Student: The target is an mRNA interferase from Streptosporangiaceae: MRVLQGEIWLTEFGQDVGNERSGRRPVLIISNDNFNDTIPGLTIVAPMTSRSRGWMSHVKVEPAATGLDRVSWIMTEQVRAVSRRRFMTQIGTASKETVAEVTDLMRKLL

The starting binder is a nanobody, numbered sequentially along its chain: DVQLQASGGGSVQAGGSLRLSCVASQNVLSNNVAGWYRQVPGSQRERVALILRNGINYAGSVEGRFTISRDNAKNSIYLQMNNLKPEDSAVYYCRAVWDKDYWGQGTQVTVSS

Computed backbone of the complex, before any changes:
């Protein structure tokens, strides 16, 4: 399964011991296309939420910018690698400009 | 710079049909995510139909009545709107996703009872 940077996928998070691991969640693909094409099975993502929490590490995105149904927040502090087999369907996409905002914010956290 | 031109709006009676067109000044509609949104005053733009790399997403309220299509040779996308209802009345905007988001100027659709 091929995925591209900036795509937004509905992703199945499996069994969880934590609070937000159950069920299906949108994720933004943040790893670049070369990584996604060359590293087998894994992709680096930022999960998204529809709940506003006011955290400085969250990037707010309007439905028009993503193709999702609601305002969303990209949670840069929750960046993670996920197995590509967890991706269910593409539900949206973000522009390169939006991806750059996310990655710039992540750099400020490191 | 990329410009998107939306056309084909107008006034129709409920149950009628319209076909919207969007043409781009550059080749941004043929290989990129592109689609249609609509907006009524006081609301946010909502997705109507979006061509993604892996498929087409329709808003539930239009599924089965509206069909999005793309013509790569004409650098255009279209929205065939059938069985129109008064609640479909809105300004319709086309969108293309490339280095940033590009939007057309909008075309008004008005459906009367």
């Amino acid at each position: 399964m091929r995925v591209l940077q900036g795509e937004i996928w509905l992703t199945e998070f499996g069994q969880d011991v934590g609070n937000e691991r159950s069920g299906r969640r949108p994720v933004l693909i943040i790893s670049n296309d070369n990584f996604n094409d060359t590293i087998p099975g894994l992709t680096i993502v930022a999960p998204m939420t529809s709940r506003s929490r006011g955290w400085m590490s969250h990037v707010k995105v309007e439905p028009a910018a993503t193709g999702l149904d609601r305002v969303s927040w990209i949670m840069t502090e929750q960046v993670r690698a996920v197995s590509r087999r967890r991706f269910m369907t593409q539900i949206g996409t973000a522009s390169k400009e939006t991806v750059a905002e996310v990655t710039d914010l992540m750099r400020k956290l490191l | 710079d990329v410009q998107l031109q939306a056309s084909g709006g107008g006034s129709v009676q409920a149950g009628g049909s319209l076909r919207l067109s969007c043409v781009a000044s550059q080749n941004v509609l043929s290989n990129n995510v592109a689609g249609w949104y609509r907006q009524v005053p006081g609301s946010q733009r909502e997705r109507v139909a979006l061509i993604l790399r892996n498929g087409i997403n329709y808003a539930g309220s239009v599924e089965g009545r509206f069909t999005i299509s793309r013509d790569n040779a004409k650098n255009s996308i279209y929205l065939q709107m059938n069985n129109l209802k008064p609640e479909d009345s809105a300004v319709y905007y086309c969108r293309a996703v490339w280095d940033k988001d590009y939007w057309g100027q909008g075309t008004q659709v008005t459906v009367s009872s």

Tutor: All structures and outcomes here are computed from modelled interfaces, not measured.

Student: The first step is Leu52 to Val in the binder's CDR2, where leucine rests against target Gln90, Ile91 and Gly92. Would it disrupt binding?

Tutor: Yes, predicted binding is badly disrupted, and no reliable pose emerges. Valine is also hydrophobic, but being shorter and branched near the backbone, it probably cannot cover that strand as leucine does.

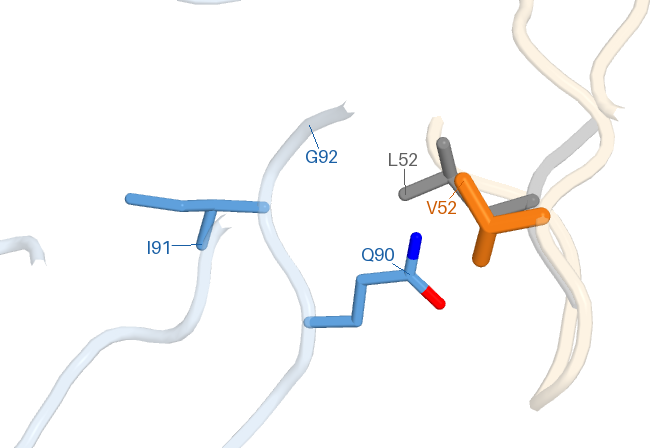
Leu52 to Val beside target Gln90, Ile91 and Gly92, with the old side chain gray, the new one orange and target residues blue. Dashes in these pictures mark polar contacts in a single prediction; the discussion ignores those that don't recur across predictions.

Student: Next come Arg53 to Tyr, Asn54 to Gln and Asp101 to Glu. On the target, Arg53 forms a salt bridge with Glu7, touches Leu4 and hydrogen-bonds to Arg2 and Gln90. Asn54 lies against Trp9, and Asp101 grazes Ala65 and Ser95. Would this variant hurt the binder's grip?

Tutor: Yes, the modelled grip is much weaker, with no dependable placement. Tyrosine cannot supply the salt bridge, a plausible cause, though three simultaneous mutations leave the blame uncertain.

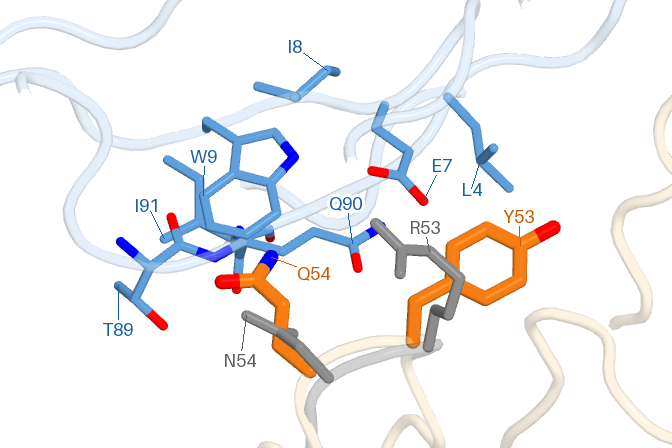
Arg53 to Tyr and Asn54 to Gln, laid onto the earlier pose near target Leu4, Glu7, Trp9 and Gln90.

Student: Take Leu52 to Phe with Arg95 to Ile. Leu52 covers the target's Gln90 strand, while Arg95 in CDR3 hydrogen-bonds to the backbone of target Ala64 and Ala65. Is binding lower or higher?

Tutor: Far lower, by prediction, and the pose is uncertain. Isoleucine's side chain cannot donate those bonds, and phenylalanine may fit the strand poorly. Either could be responsible.

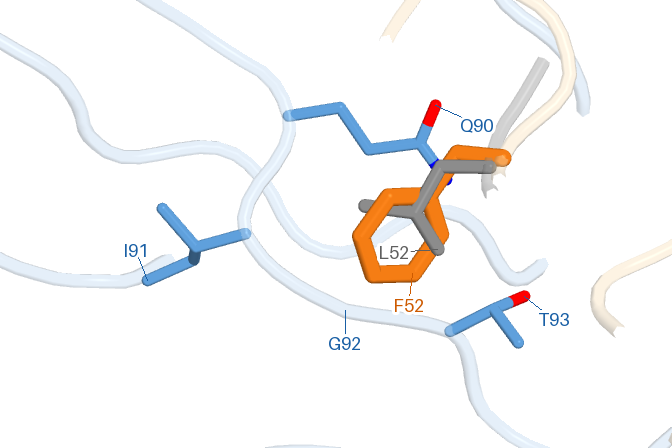
Leu52 to Phe beside target Gln90, Ile91, Gly92 and Thr93.

Student: Asp101 in CDR3 only brushes target Ala65 and Ser95. Is Asp101 to Phe likely to gain or lose affinity?

Tutor: Likely to lose it, and no convincing pose is found, so the starting design stays. Such faint contacts don't explain the loss; perhaps aspartate helps shape the loop.

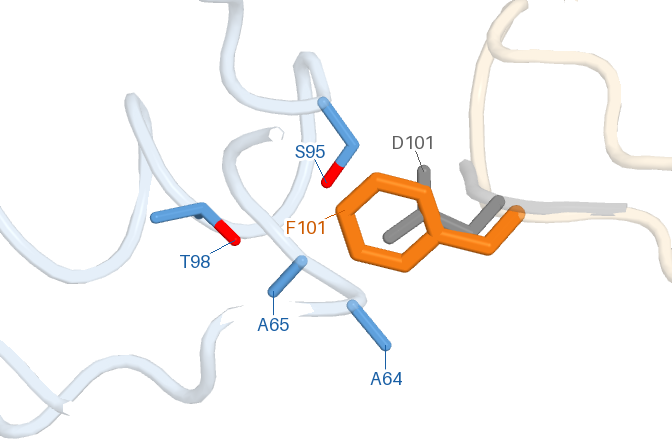
Asp101 to Phe near target Ala64, Ala65 and Ser95.

Student: Now Asn54 to Thr, Asn57 to Lys and Trp98 to Asp. Asn54 touches target Trp9, Asn57 skims Gln90 and Ile91, and Trp98 skims Ser95 and Lys96. Briefly, the effect on binding?

Tutor: Predicted binding improves, making this the best design so far. Thr54 keeps the Trp9 contact, and both packs against and hydrogen-bonds to target Gln90. Asp98 gains a backbone-to-backbone bond with target Lys96, and binder Arg95 reaches the backbone of target Thr93. Lys57 hardly engages. The added bonds may explain the gain, but no single mutation can claim it.

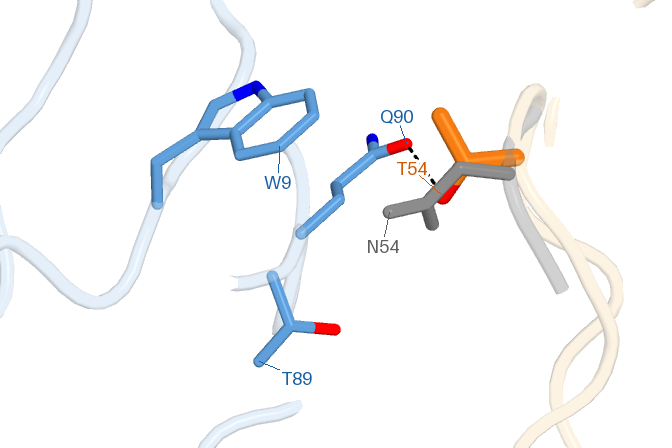
Asn54 to Thr beside target Trp9, Thr89 and Gln90.

Student: From there, Thr54 to Asn and Asp98 to Tyr. Thr54 holds target Trp9 and Gln90, and Asp98 pairs with the Lys96 backbone. Would these disrupt binding?

Tutor: Yes, predicted binding falls, so both are dropped. Asn54 still hydrogen-bonds to Gln90 but no longer packs against it. Tyr98 loses the Lys96 bond, and binder Arg95 loses target Thr93. These losses seem to outweigh new bonds from Lys57 to the backbone of target Gly67 and Ile91.

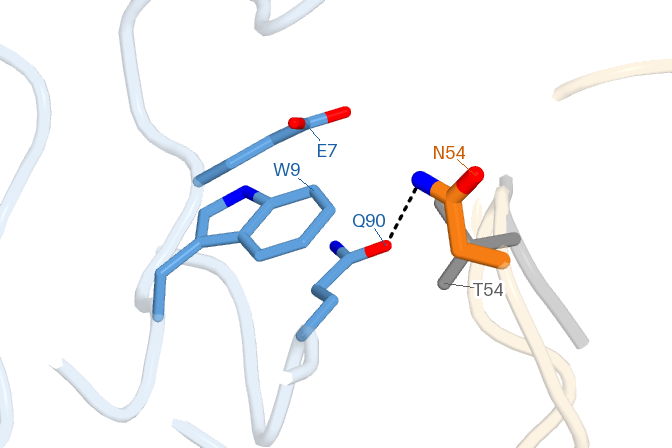
Thr54 to Asn near target Glu7, Trp9 and Gln90.

Student: Val33 in CDR1 sits against target Thr93. Would Val33 to Ser hurt the grip?

Tutor: No, it is expected to improve it, and this becomes the best design so far. Serine keeps the contact and adds a hydrogen bond to Thr93, suggesting that a small hydroxyl suits this polar neighbour. Elsewhere, binder Leu50 settles against target Gly67, while binder Arg47 gives up its salt bridge with target Asp69.

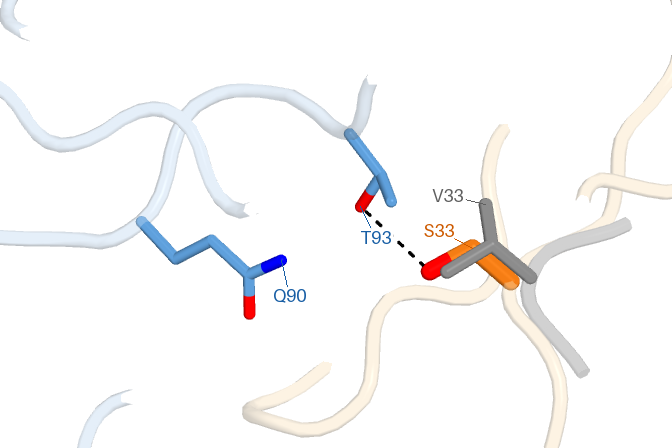
Val33 to Ser near target Gln90 and Thr93.

Student: Then Ser33 to Asn with Val97 to Leu. Ser33 bonds to target Thr93, and Val97 in CDR3 touches Thr93 and Ser95. Is binding lower or higher?

Tutor: Much lower in the prediction. Asn33 keeps the bond and Leu97 even adds target Ala94, but binder Arg95 and Asp98 lose their bonds to the backbone of target Thr93 and Lys96. The larger side chains may push CDR3 out of position.

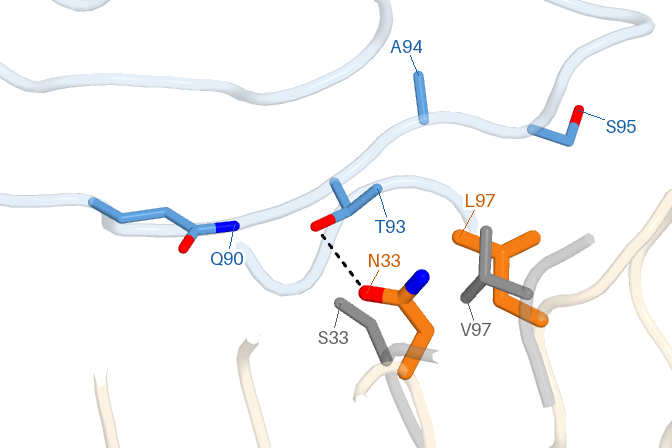
Val97 to Leu and Ser33 to Asn beside target Thr93, Ala94 and Ser95.

Student: Leu52 still lies along target Gln90, Ile91 and Gly92. Assess whether Leu52 to His would gain or lose affinity.

Tutor: It is likely to lose a great deal. Histidine hydrogen-bonds to target Thr93, and binder Lys57 to target Thr89, yet both lose contact with Ile91, and Thr54 loses its backbone bond to Gln90. New polar bonds apparently cannot replace leucine's close hydrophobic fit.

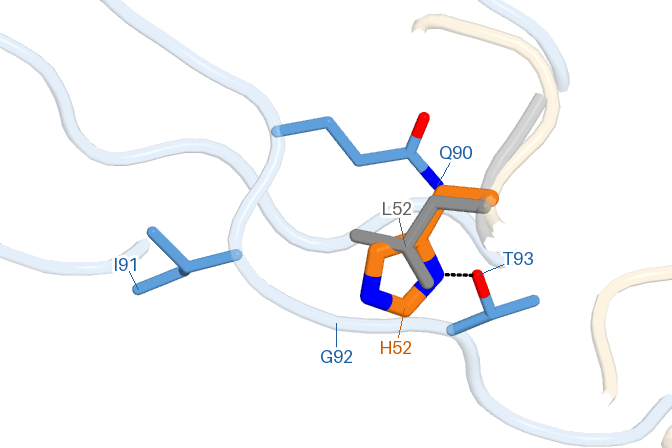
Leu52 to His beside target Gln90, Ile91, Gly92 and Thr93.

Student: Thr54 contacts target Trp9 and Gln90, and Lys100 in CDR3 leans on target Glu97. Briefly: Thr54 to Gln plus Lys100 to Tyr, and binding?

Tutor: Severely impaired in the model, with no trustworthy pose. Glutamine may be too long here, and tyrosine removes a positive charge beside an acidic residue. The two effects cannot be separated.

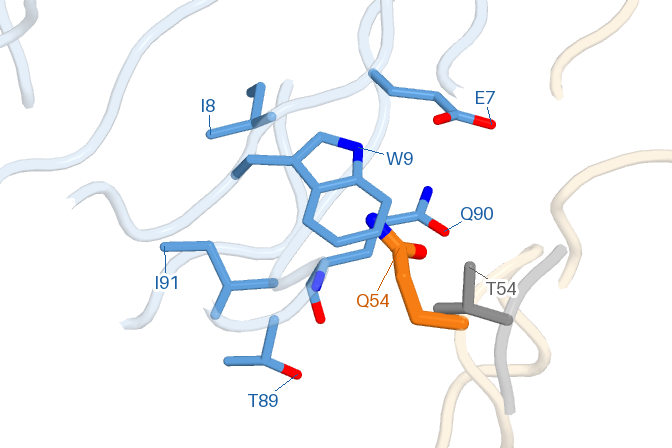
Thr54 to Gln, laid onto the earlier pose near target Glu7, Trp9 and Gln90.

Student: Consider Ser33 to Asn, Leu52 to Phe and Asp99 to Val. Ser33 bonds to target Thr93, Leu52 covers the Gln90 strand, and Asp99 pairs backbones with target Lys96 and Glu97. Would these disrupt binding?

Tutor: Yes, strongly, according to the prediction. Each new residue keeps its predecessor's contacts, but their neighbours suffer: binder Leu50 leaves target Gly67, Lys57 leaves Ile91, and Thr54 loses its backbone bond to Gln90. Gains from binder Arg47 to target Asp69 and Lys57 to Thr89 don't compensate. Histidine at 52 caused some of the same losses, hinting that a ring displaces CDR2.

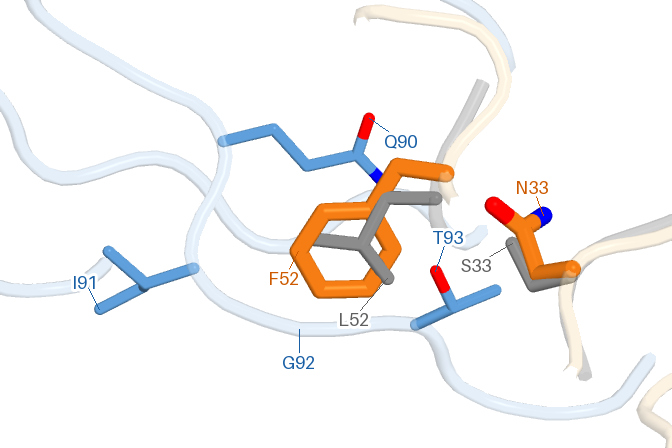
Leu52 to Phe and Ser33 to Asn beside target Gln90, Ile91, Gly92 and Thr93.

Student: Next, Lys57 to Arg and Arg95 to Lys. Lys57 touches target Ile91, while Arg95 rests on Ala65 and bonds to the backbone of Ala64, Ala65 and Thr93. Would this hurt the grip?

Tutor: No, the computed grip improves, giving a new best design so far. Arg57 still touches Ile91, and Lys95 keeps only the Ala64 bond. Both positions stay positively charged, but the contacts don't explain the gain.

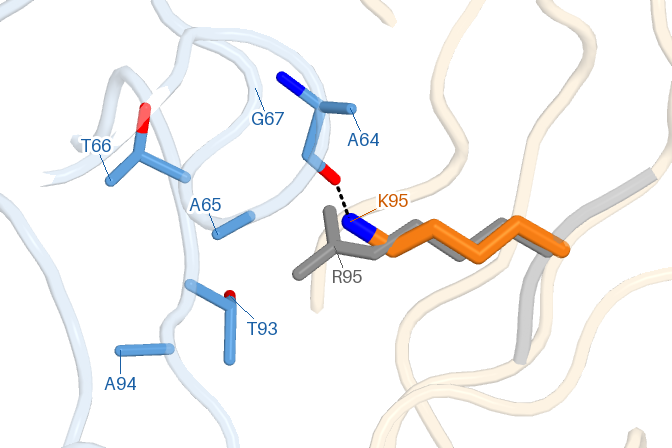
Arg95 to Lys near target Ala64, Ala65, Gly67 and Thr93.

Student: Thr54 packs against target Trp9 and Gln90 and hydrogen-bonds to the latter. Is binding lower or higher after Thr54 to Gly?

Tutor: Neither; it is predicted to be essentially the same, and threonine stays. Glycine retains only the backbone bond to Gln90. Binder Ser33 loses its bond to target Thr93, while Val97 gains contact there. The backbone at 54 may matter more than the side chain.

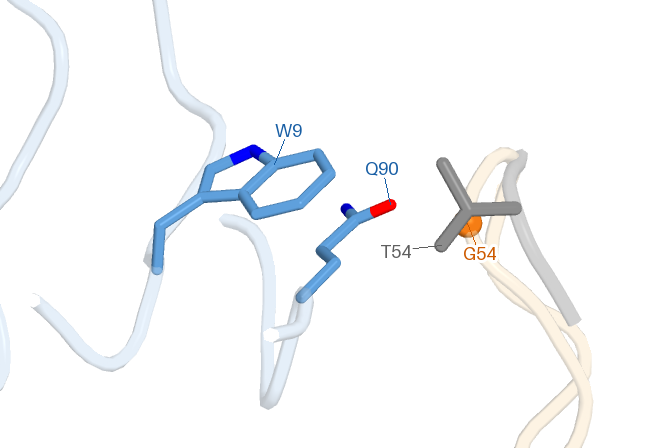
Thr54 to Gly beside target Trp9 and Gln90.

Student: Assess Arg53 to Leu, Asp98 to Glu and Asp101 to Asn. Arg53 engages target Arg2, Leu4 and Glu7, Asp98 bonds to the Lys96 backbone, and Asp101 grazes Ala64, Ala65 and Ser95. Is affinity gained or lost?

Tutor: A large loss is likely, and the binder finds no reliable position. Leucine cannot pair with Glu7, which makes it a natural suspect, though the other two mutations may contribute.

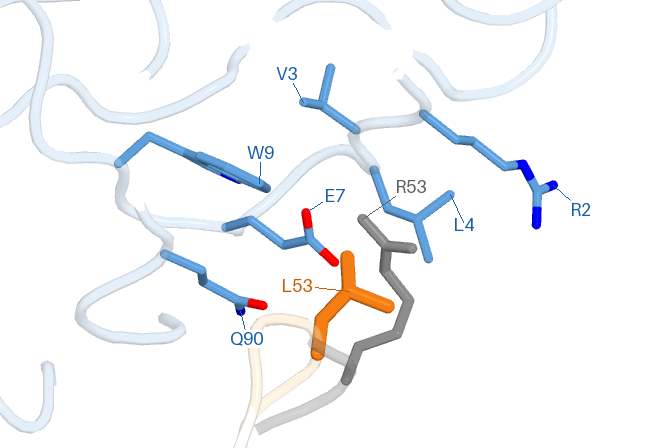
Arg53 to Leu, laid onto the earlier pose near target Arg2, Leu4 and Glu7.

Student: Briefly: Leu52 to Ser, at the contact with target Gln90, Ile91 and Gly92, and binding?

Tutor: The prediction is heavily impaired binding. Serine hydrogen-bonds to Gln90 but gives up the packing along the strand. Binder Leu50 also loses target Gly67, and Thr54 its backbone bond to Gln90. With smaller and aromatic replacements both faring poorly, leucine's particular shape seems important.

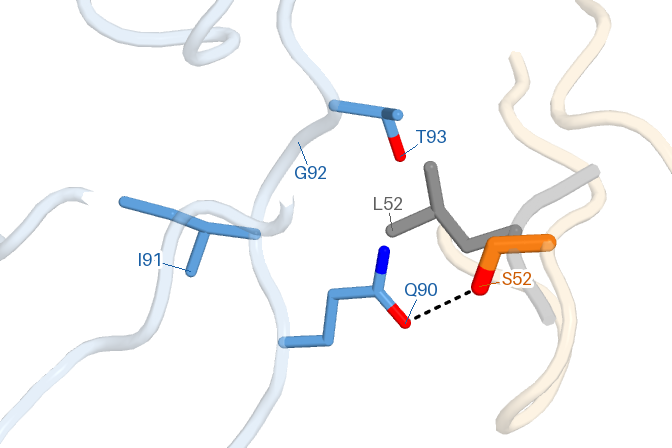
Leu52 to Ser beside target Gln90, Ile91, Gly92 and Thr93.

Student: Leu50 in CDR2 rests on target Gly67, and Asp101 lightly touches Ala64, Ala65 and Ser95. Would Leu50 to Ser with Asp101 to Thr disrupt binding?

Tutor: Yes, modelled binding weakens. Ser50 has no lasting contact and Thr101 only brushes target Ser95, although binder Arg47 gains a bond to the backbone of target Ile91. Lost packing at 50 could be the cause, but replacing Asp101 alone was also unfavorable.

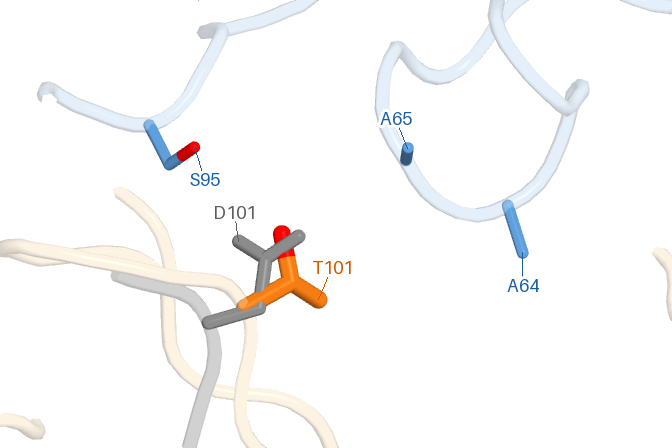
Asp101 to Thr near target Ala64, Ala65 and Ser95.

Student: Now Ser33 to Gly, Thr54 to Ser and Asp99 to Gly. Ser33 bonds to target Thr93, Thr54 holds Trp9 and Gln90, and Asp99 pairs with the Lys96 and Glu97 backbone. Would this hurt the grip?

Tutor: Yes, it is expected to weaken it greatly. Gly33 hardly reaches Thr93, and Ser54 keeps only a bond to the Gln90 backbone. Gly99 preserves its pairing, but binder Asp98 loses target Lys96. New links from binder Asn32, Arg47 and Arg57 to target Glu7, Asp69 and Ile91, respectively, don't rescue it. Since position 54 tolerated glycine, the missing hydroxyl at 33 or a looser CDR3 seems the likelier cause.

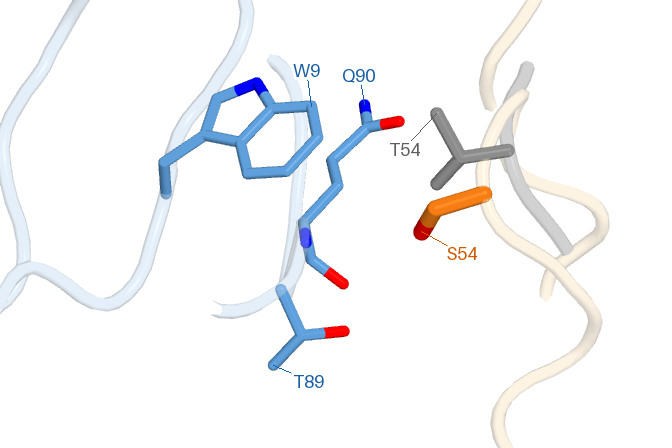
Thr54 to Ser beside target Trp9, Thr89 and Gln90.

Student: Which design is best overall?

Tutor: The one from the step that introduced Arg57 and Lys95: DVQLQASGGGSVQAGGSLRLSCVASQNVLSNNSAGWYRQVPGSQRERVALILRTGIRYAGSVEGRFTISRDNAKNSIYLQMNNLKPEDSAVYYCKAVDDKDYWGQGTQVTVSS

Relative to the start, it carries Val33 to Ser, Asn54 to Thr, Asn57 to Arg, Arg95 to Lys and Trp98 to Asp. Its predicted binding is far better, and its interface is modelled with confidence.

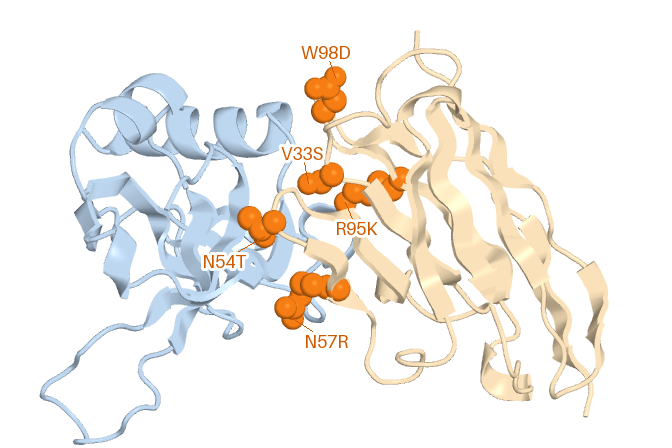
The whole final complex, with the target pale blue, the binder pale orange and side chains that differ from the start as orange spheres.

Student: So what does this target want from a binder?

Tutor: The predictions favor a close fit along the target's strand from Gln90 to Thr93. That means leucine at binder position 52, a small hydroxyl at 33 facing Thr93, and a compact residue at 54 whose backbone can bond to Gln90. They also favor keeping Arg53 opposite target Glu7, though it was never changed alone.

In CDR3, the favored arrangement has Asp98 and Asp99 pairing with the target backbone at Lys96 and Glu97, flanked by Val97 and Lys100. Binder Lys95, Tyr37 and Trp103 meet target Ala64, Arg47 and Leu50 meet Gly67, and Arg57 rests on Ile91.

The predictions argue against shorter, polar or aromatic residues at 52, enlarging 33 and 97 together, and replacing Asp101 despite its faint contacts. Above all, they disfavor gaining a hydrogen bond at the cost of the packing and backbone pairing around it.